Interviewer: How can a nanobody grip a site that mixes greasy side chains with polar groups and exposed loop backbone? The target is an ester cyclase from a candidate division KSB1 bacterium.

Target: MFEDNKALIRQYLAALSGKDKPESIVNIYVSDEKLRQHIKQFESAFPRYKLTLDDMIAEGNKVAVRATWHGIHKGEFMGIQPTSKQVALTGILIYRIVNGRIVDHWMSFDNLELMRQFGVIPDD

Starting nanobody: EVQLQASGGGLVQAGGSLRLSCAASRSISELIGMGWYRQAPGKQRELVASIYILGVTKYPDSVKGRFAISRDNAENTVYLQMNSLKPEDTAVYYCNTMTQDMFIFWGQGTQVTVSS

Predicted structure:
Amino acid sequence: MFEDNKALIRQYLAALSGKDKPESIVNIYVSDEKLRQHIKQFESAFPRYKLTLDDMIAEGNKVAVRATWHGIHKGEFMGIQPTSKQVALTGILIYRIVNGRIVDHWMSFDNLELMRQFGVIPDD
Amino acid sequence: EVQLQASGGGLVQAGGSLRLSCAASRSISELIGMGWYRQAPGKQRELVASIYILGVTKYPDSVKGRFAISRDNAENTVYLQMNSLKPEDTAVYYCNTMTQDMFIFWGQGTQVTVSS
Repeated sequence: MFEDNKALIRQYLAALSGKDKPESIVNIYVSDEKLRQHIKQFESAFPRYKLTLDDMIAEGNKVAVRATWHGIHKGEFMGIQPTSKQVALTGILIYRIVNGRIVDHWMSFDNLELMRQFGVIPDD
Repeated sequence: EVQLQASGGGLVQAGGSLRLSCAASRSISELIGMGWYRQAPGKQRELVASIYILGVTKYPDSVKGRFAISRDNAENTVYLQMNSLKPEDTAVYYCNTMTQDMFIFWGQGTQVTVSS
């Protein structure tokens, strides 16, 4: 059960990380509308963004991952015009899986560091 | 989840002013950024103002000096003060936000019409 759920998350990341993310592929793995919209929004600003799996644990129908997100800022995002900079953030995601699909998820990334990498606040 | 309610639109003569409000269903101190966008018929949606953590604001050149974004944490509301309005400012205005868990939510639009 939990090994099947870990395998699902590995397959999901292998299908999408660093690649185009057409809705037909996303919808194979994801039924959570919030995550579908998140992927769409981030892909439009960071084409082919990558999520590198650094660690993974599972319990019940949930999988938690420690991951590194990588993107190149090529589109407008939250009012910030493209900078062409590479952005990398580490964080934690939790996925809830039912019937072979992600039905819910939570994520936490370093938002202050994100704003620094965009140039909204100063480096230090 | 955050629900956003934009209001304050209407009809105004060129040179006039309006203030738009975007009320949030949760404390705006928990949000990493909020923005105002507009979309005129047949055009792409464009940013007109944004406010981020630490109070940093950004504006495109088309509205700089005429529009001002502000927030009121006690009212959970972000405002857009629009001065010296021009007919080309006519559009549906939308607000959005990004939560600390990296989700983006949009409010429903409010129509602003500027007559010559």

Designer: It has to cover the nonpolar surface while leaving polar groups with partners. All structures and outcomes here are computed, so they may be mistaken. Numbering is sequential along each chain, with no antibody scheme, and each candidate is built on and compared with the baseline, the best design so far.

Interviewer: What do Y52K in CDR2 and N96H in CDR3 do?

Designer: Predicted binding is much weaker, and no reliable pose emerges. Binder Tyr52 had hydrogen-bonded to the target's Met78 backbone and rested against Ile80 and Val120, while binder Asn96 only grazed Met78. Losing the ring may be the problem, but the replacements aren't separated.

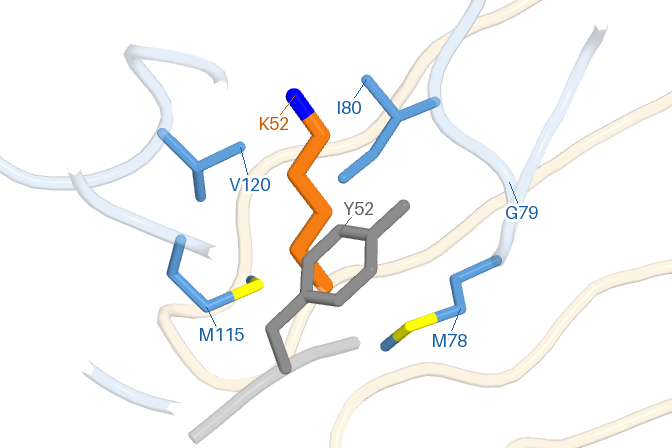
Y52K near target Met78, Gly79, Ile80, Met115 and Val120, with the old side chain gray, the new one orange and target residues blue. Each close-up shows one of several predicted models, with close polar atoms joined by dashes; only those that persist from model to model count as bonds in the text.

Interviewer: And S50D, in CDR2?

Designer: It underperforms badly in silico, also without a trustworthy pose. Binder Ser50 sits at the edge of target Met78, where a carboxylate would plausibly lose water without gaining a partner.

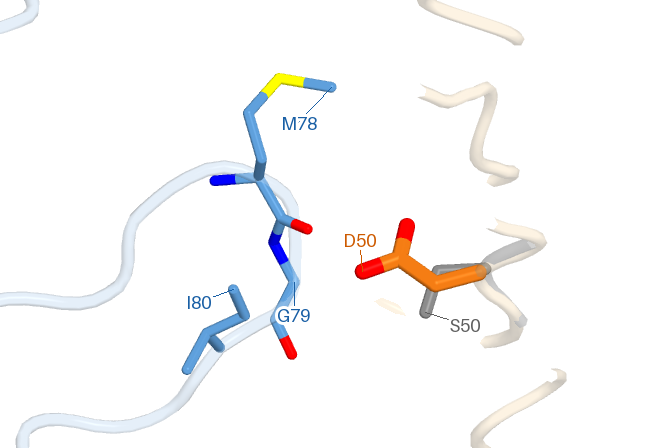
S50D, laid onto the baseline's pose, near target Met78, Gly79 and Ile80.

Interviewer: What about I104L, in CDR3?

Designer: Predicted binding is about the same. Leucine keeps the contact with target Gln41 and loses Met78, while small gains appear elsewhere. The baseline stays.

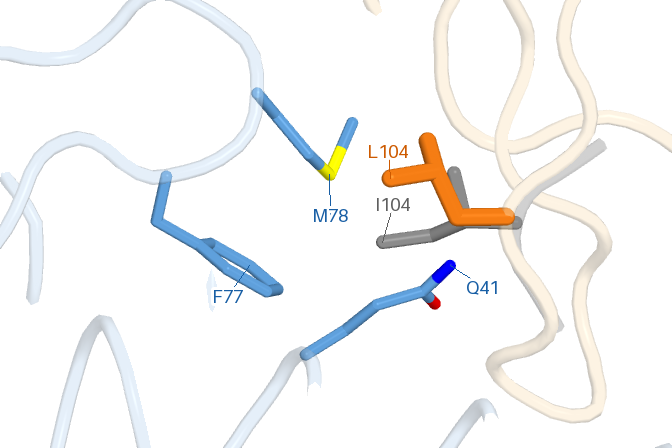
I104L beside target Gln41, Phe77 and Met78.

Interviewer: How does I32L in CDR1 fare with M102W in CDR3?

Designer: The modelled interaction gets stronger, and both are kept. Binder Leu32 adds target Met78 to its Asn111 contact. Binder Trp102 retains methionine's neighbours on the target, Phe42, Met107, Phe109 and Leu114, reaches Phe77 and Leu89, and hydrogen-bonds to Asn111. An indole seems suited to this greasy pocket with a polar rim, though the pair shares the credit.

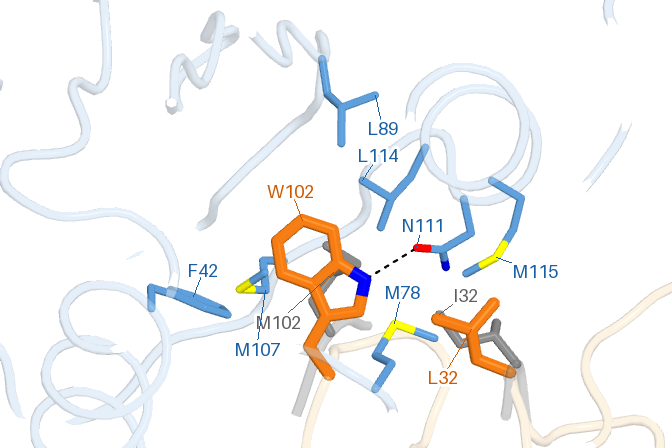
I32L and M102W among target Phe42, Met78, Leu89, Met107, Asn111, Leu114 and Met115.

Interviewer: What happens with Y52I and I53H, both in CDR2?

Designer: The modelled interaction gets weaker. Binder Ile52 cannot make tyrosine's hydrogen bond to the target's Met78 backbone and only brushes Met115 and Val120. Binder His53 loses target Leu112. Either loss could matter.

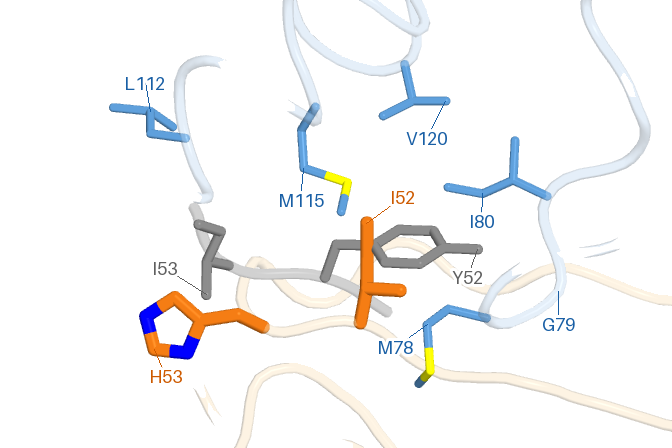
Y52I and I53H near target Met78, Ile80, Leu112, Met115 and Val120.

Interviewer: And E30D, in CDR1?

Designer: It performs on a par with the baseline in silico and isn't adopted. Neither acid makes lasting contact with the target, which probably explains the indifference.

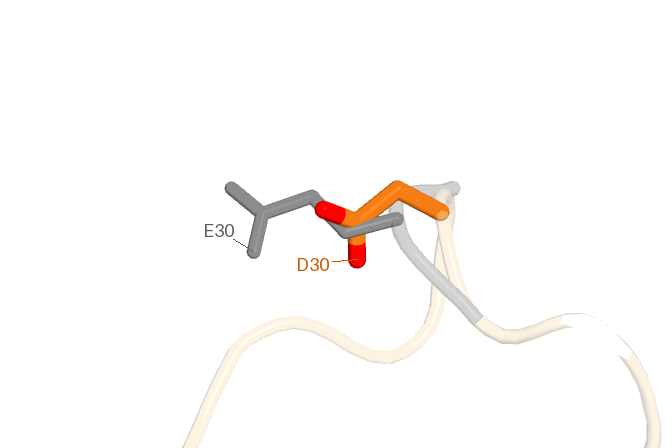
E30D, with no target residue close enough to be drawn.

Interviewer: What does I104K do?

Designer: Predicted binding is essentially unchanged, so isoleucine stays. Lysine only skims target Gln41, where isoleucine made firmer contact. That it tolerates a charge suggests this position lies near solvent.

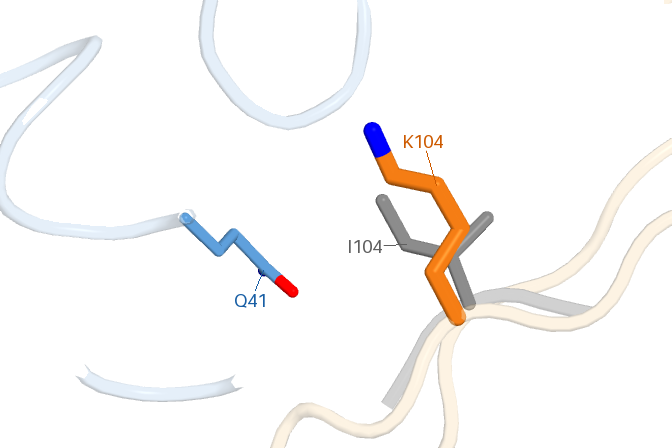
I104K beside target Gln41.

Interviewer: How about M98I, in CDR3?

Designer: The modelled interaction holds level, and the baseline stands. Isoleucine loses target Phe77 but still meets Met78, so a shorter nonpolar side chain appears sufficient.

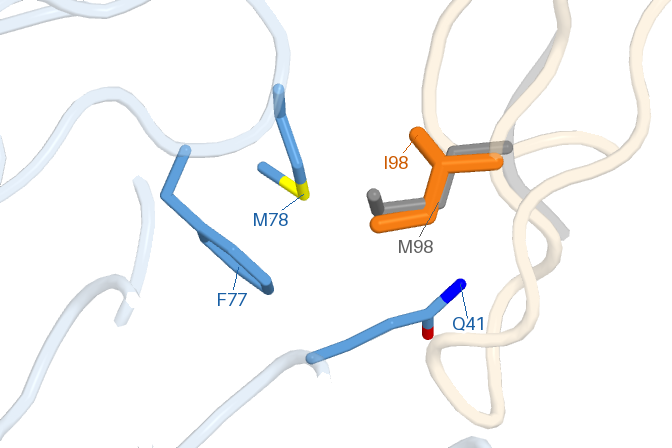
M98I near target Gln41, Phe77 and Met78.

Interviewer: And L54F in CDR2 with M98Y?

Designer: This candidate outperforms the baseline in silico and replaces it. Binder Phe54 meets target Leu112 as leucine did, and binder Tyr98 keeps Met78 but loses Phe77. Elsewhere, binder Tyr52 gains a hydrogen bond to the target's Gly79 backbone. The new rings' own contacts don't explain the gain.

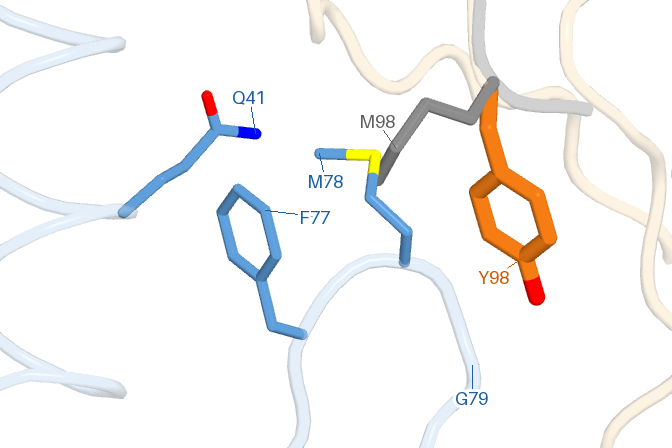
M98Y near target Gln41, Phe77, Met78 and Gly79.

Interviewer: What comes of L32G with I104T?

Designer: Predicted binding is weaker. Glycine gives up binder Leu32's contacts with target Asn111 and Met115, and threonine leaves target Met78, only grazing Gln41. Since position 104 tolerates other replacements, I suspect the missing leucine.

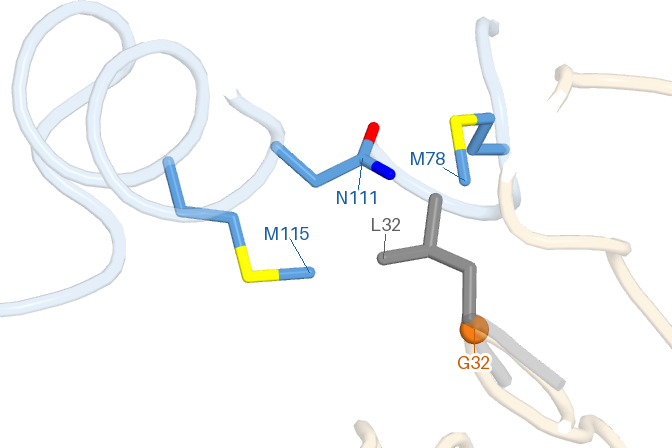
L32G near target Met78, Asn111 and Met115.

Interviewer: What about Y98E alone?

Designer: The modelled interaction gets much weaker. Glutamate still lies against target Met78, as tyrosine did, but likely pays heavily for placing a charge on that nonpolar surface. Keeping a contact doesn't mean the chemistry fits.

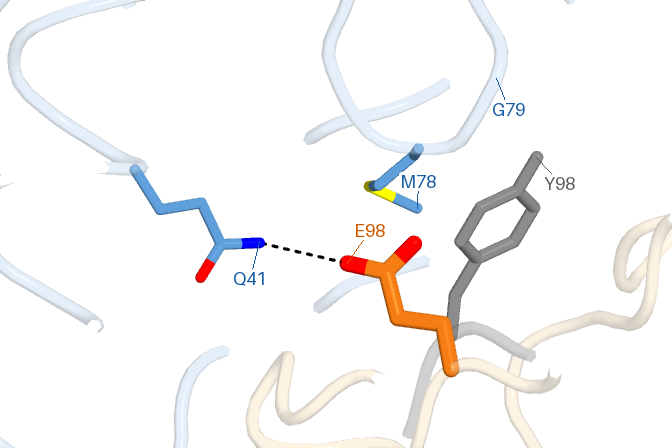
Y98E near target Gln41, Met78 and Gly79.

Interviewer: And Y52D with W102F?

Designer: The pair underperforms severely in silico, leaving no dependable pose. It removes binder Tyr52's hydrogen bonds to the backbone of target Met78 and Gly79, and binder Trp102's bond to target Asn111. Phenylalanine also offers less bulk for the pocket. Their separate costs are unknown.

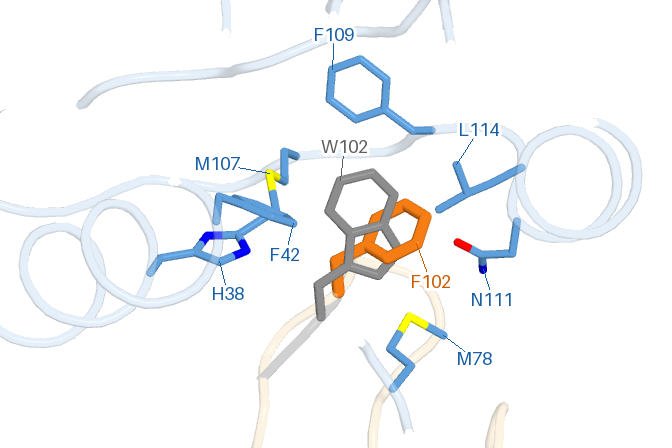
W102F among target His38, Phe42, Met78, Met107, Phe109, Asn111 and Leu114.

Interviewer: How do Y98S and I104L fare together?

Designer: Predicted binding comes out weaker. Both original side chains covered target Met78; serine hardly reaches it, and leucine only brushes Gln41. I104L was neutral on an earlier baseline, which points tentatively to the small, polar serine.

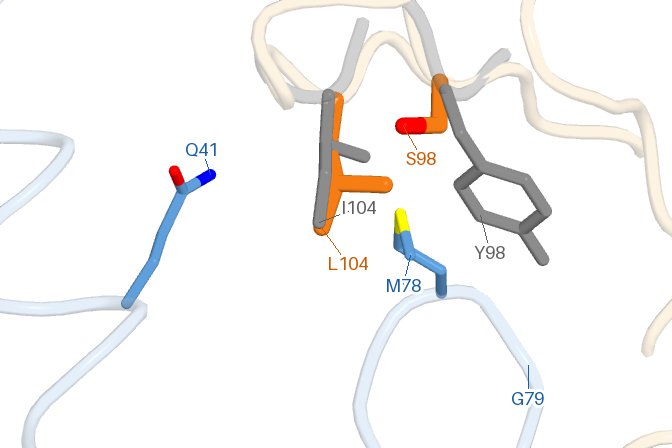
Y98S and I104L near target Gln41, Met78 and Gly79.

Interviewer: What does G33Y do, in CDR1?

Designer: The modelled interaction gets stronger, giving a new baseline. Glycine made no steady contact, whereas binder Tyr33 lies over target Met78 and Gly79, apparently filling unused space. Binder Tyr98 also gains target Phe77 and a hydrogen bond to the Met78 backbone, although some contacts elsewhere are lost.

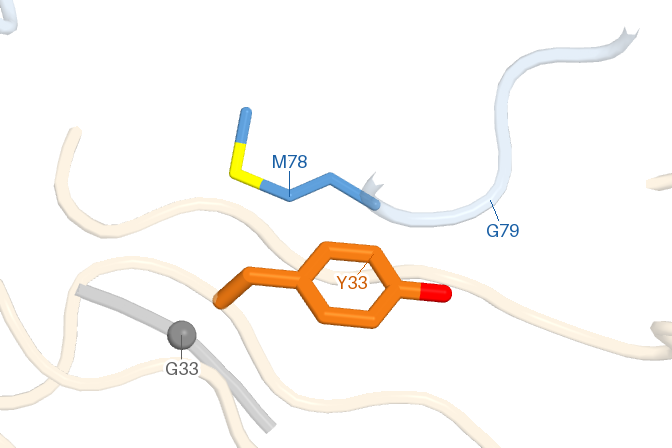
G33Y beside target Met78 and Gly79.

Interviewer: And Y98N with F103W, both in CDR3?

Designer: This candidate underperforms in silico. Binder Asn98 keeps target Met78 but loses Phe77 and the backbone hydrogen bond. Binder Trp103 adds target Gln37 and His105 to Lys34 and His38, yet that wider reach isn't enough, perhaps because position 98 has become small and polar.

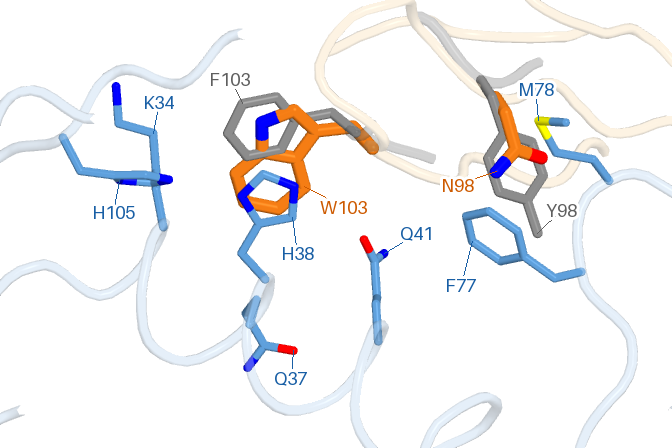
Y98N and F103W near target Lys34, Gln37, His38, Gln41, Phe77, Met78 and His105.

Interviewer: What about Y33W with F103I?

Designer: Predicted binding is far weaker. Binder Trp33 keeps target Met78 and Gly79 and bonds to the Met78 backbone, while binder Tyr98 loses its bond there. Binder Ile103 loses both target Lys34 and His38. Detachment from that helix may hurt, though the bulkier ring could too.

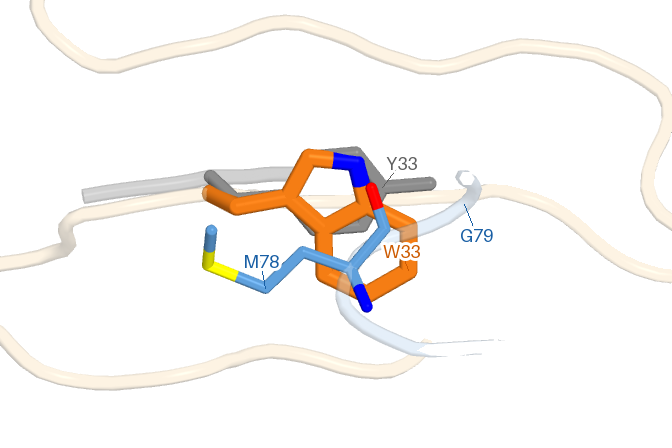
Y33W beside target Met78 and Gly79.

Interviewer: And Y33V with D101N in CDR3?

Designer: The modelled interaction weakens. Valine still meets target Met78 but falls short of Gly79. Binder Asn101 lacks the backbone hydrogen bond that Asp101 made to target His38, possibly through a loop shift. Either could contribute.

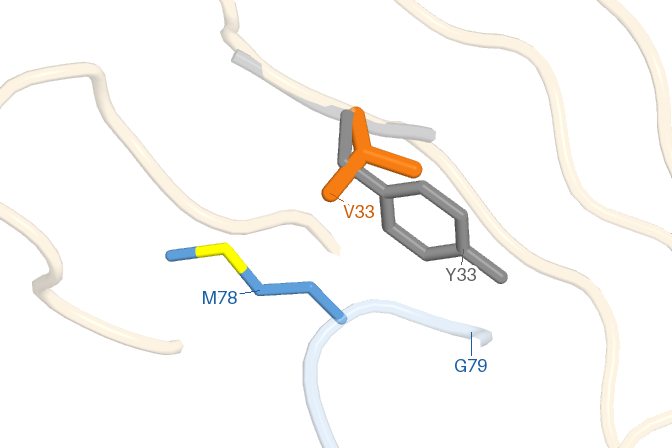
Y33V beside target Met78 and Gly79.

Interviewer: What do Y98M and F103L do?

Designer: Together they outperform the baseline in silico, and both are kept. The restored binder Met98 gives up tyrosine's hydrogen bond but touches target Phe42 as well as Phe77 and Met78. Binder Leu103 keeps target Lys34 and loses His38, which binder Trp102 now contacts. New hydrogen bonds join binder Tyr33 to the target's Gly79 backbone, and the binder's Ile104 backbone to target Gln41. The loops may simply settle better, and neither replacement is isolated.

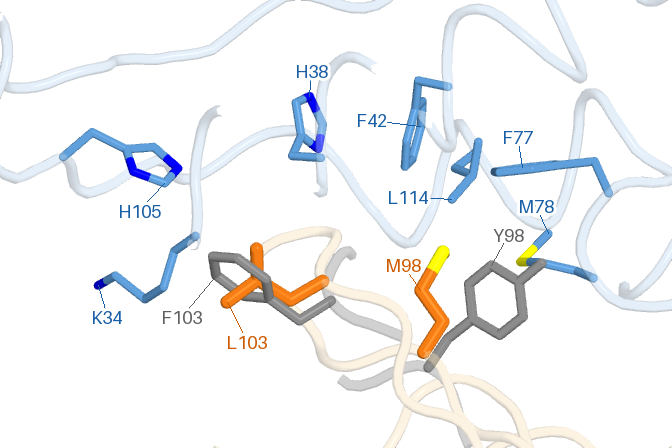
Y98M and F103L near target Lys34, His38, Phe42, Phe77, Met78, His105 and Leu114.

Interviewer: Which design is best overall?

Designer: That last candidate, which carries I32L, G33Y, L54F, M102W and F103L. Its predicted binding is far stronger than the starting design's, and its interface is modelled with confidence.

Final nanobody: EVQLQASGGGLVQAGGSLRLSCAASRSISELLYMGWYRQAPGKQRELVASIYIFGVTKYPDSVKGRFAISRDNAENTVYLQMNSLKPEDTAVYYCNTMTQDWLIFWGQGTQVTVSS

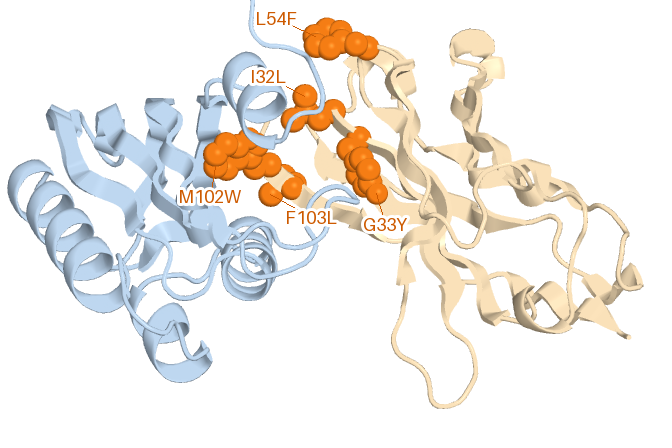
The final complex, with the target pale blue, the binder pale orange and side chains that differ from the start as orange spheres.

Interviewer: So what does this target want from a binder?

Designer: The predictions favor covering two regions. For the target's pocket around Phe42, Leu89, Met107 and Phe109, they favor tryptophan at binder position 102, offering bulk and a hydrogen bond to target Asn111. For the target's Phe77 to Gly79 loop, they favor tyrosines at binder 33 and 52, which combine nonpolar contact with backbone hydrogen bonds, and a sizeable uncharged residue such as methionine at 98.

Around these, the best model has binder Leu32 against target Asn111 and Met115, Phe54 against target Ile121, and Leu103 against target Lys34. Many of these preferences rest on paired replacements, so they are less certain than the single gain from Tyr33. Binder positions 30 and 104 look more forgiving.

The clearest thing to avoid is an acid beside target Met78, at binder 50 or 98. The predictions also lean against replacing binder Tyr52, putting small polar residues at 98, stripping the side chain from 32, or letting 103 lose touch with the target's helix.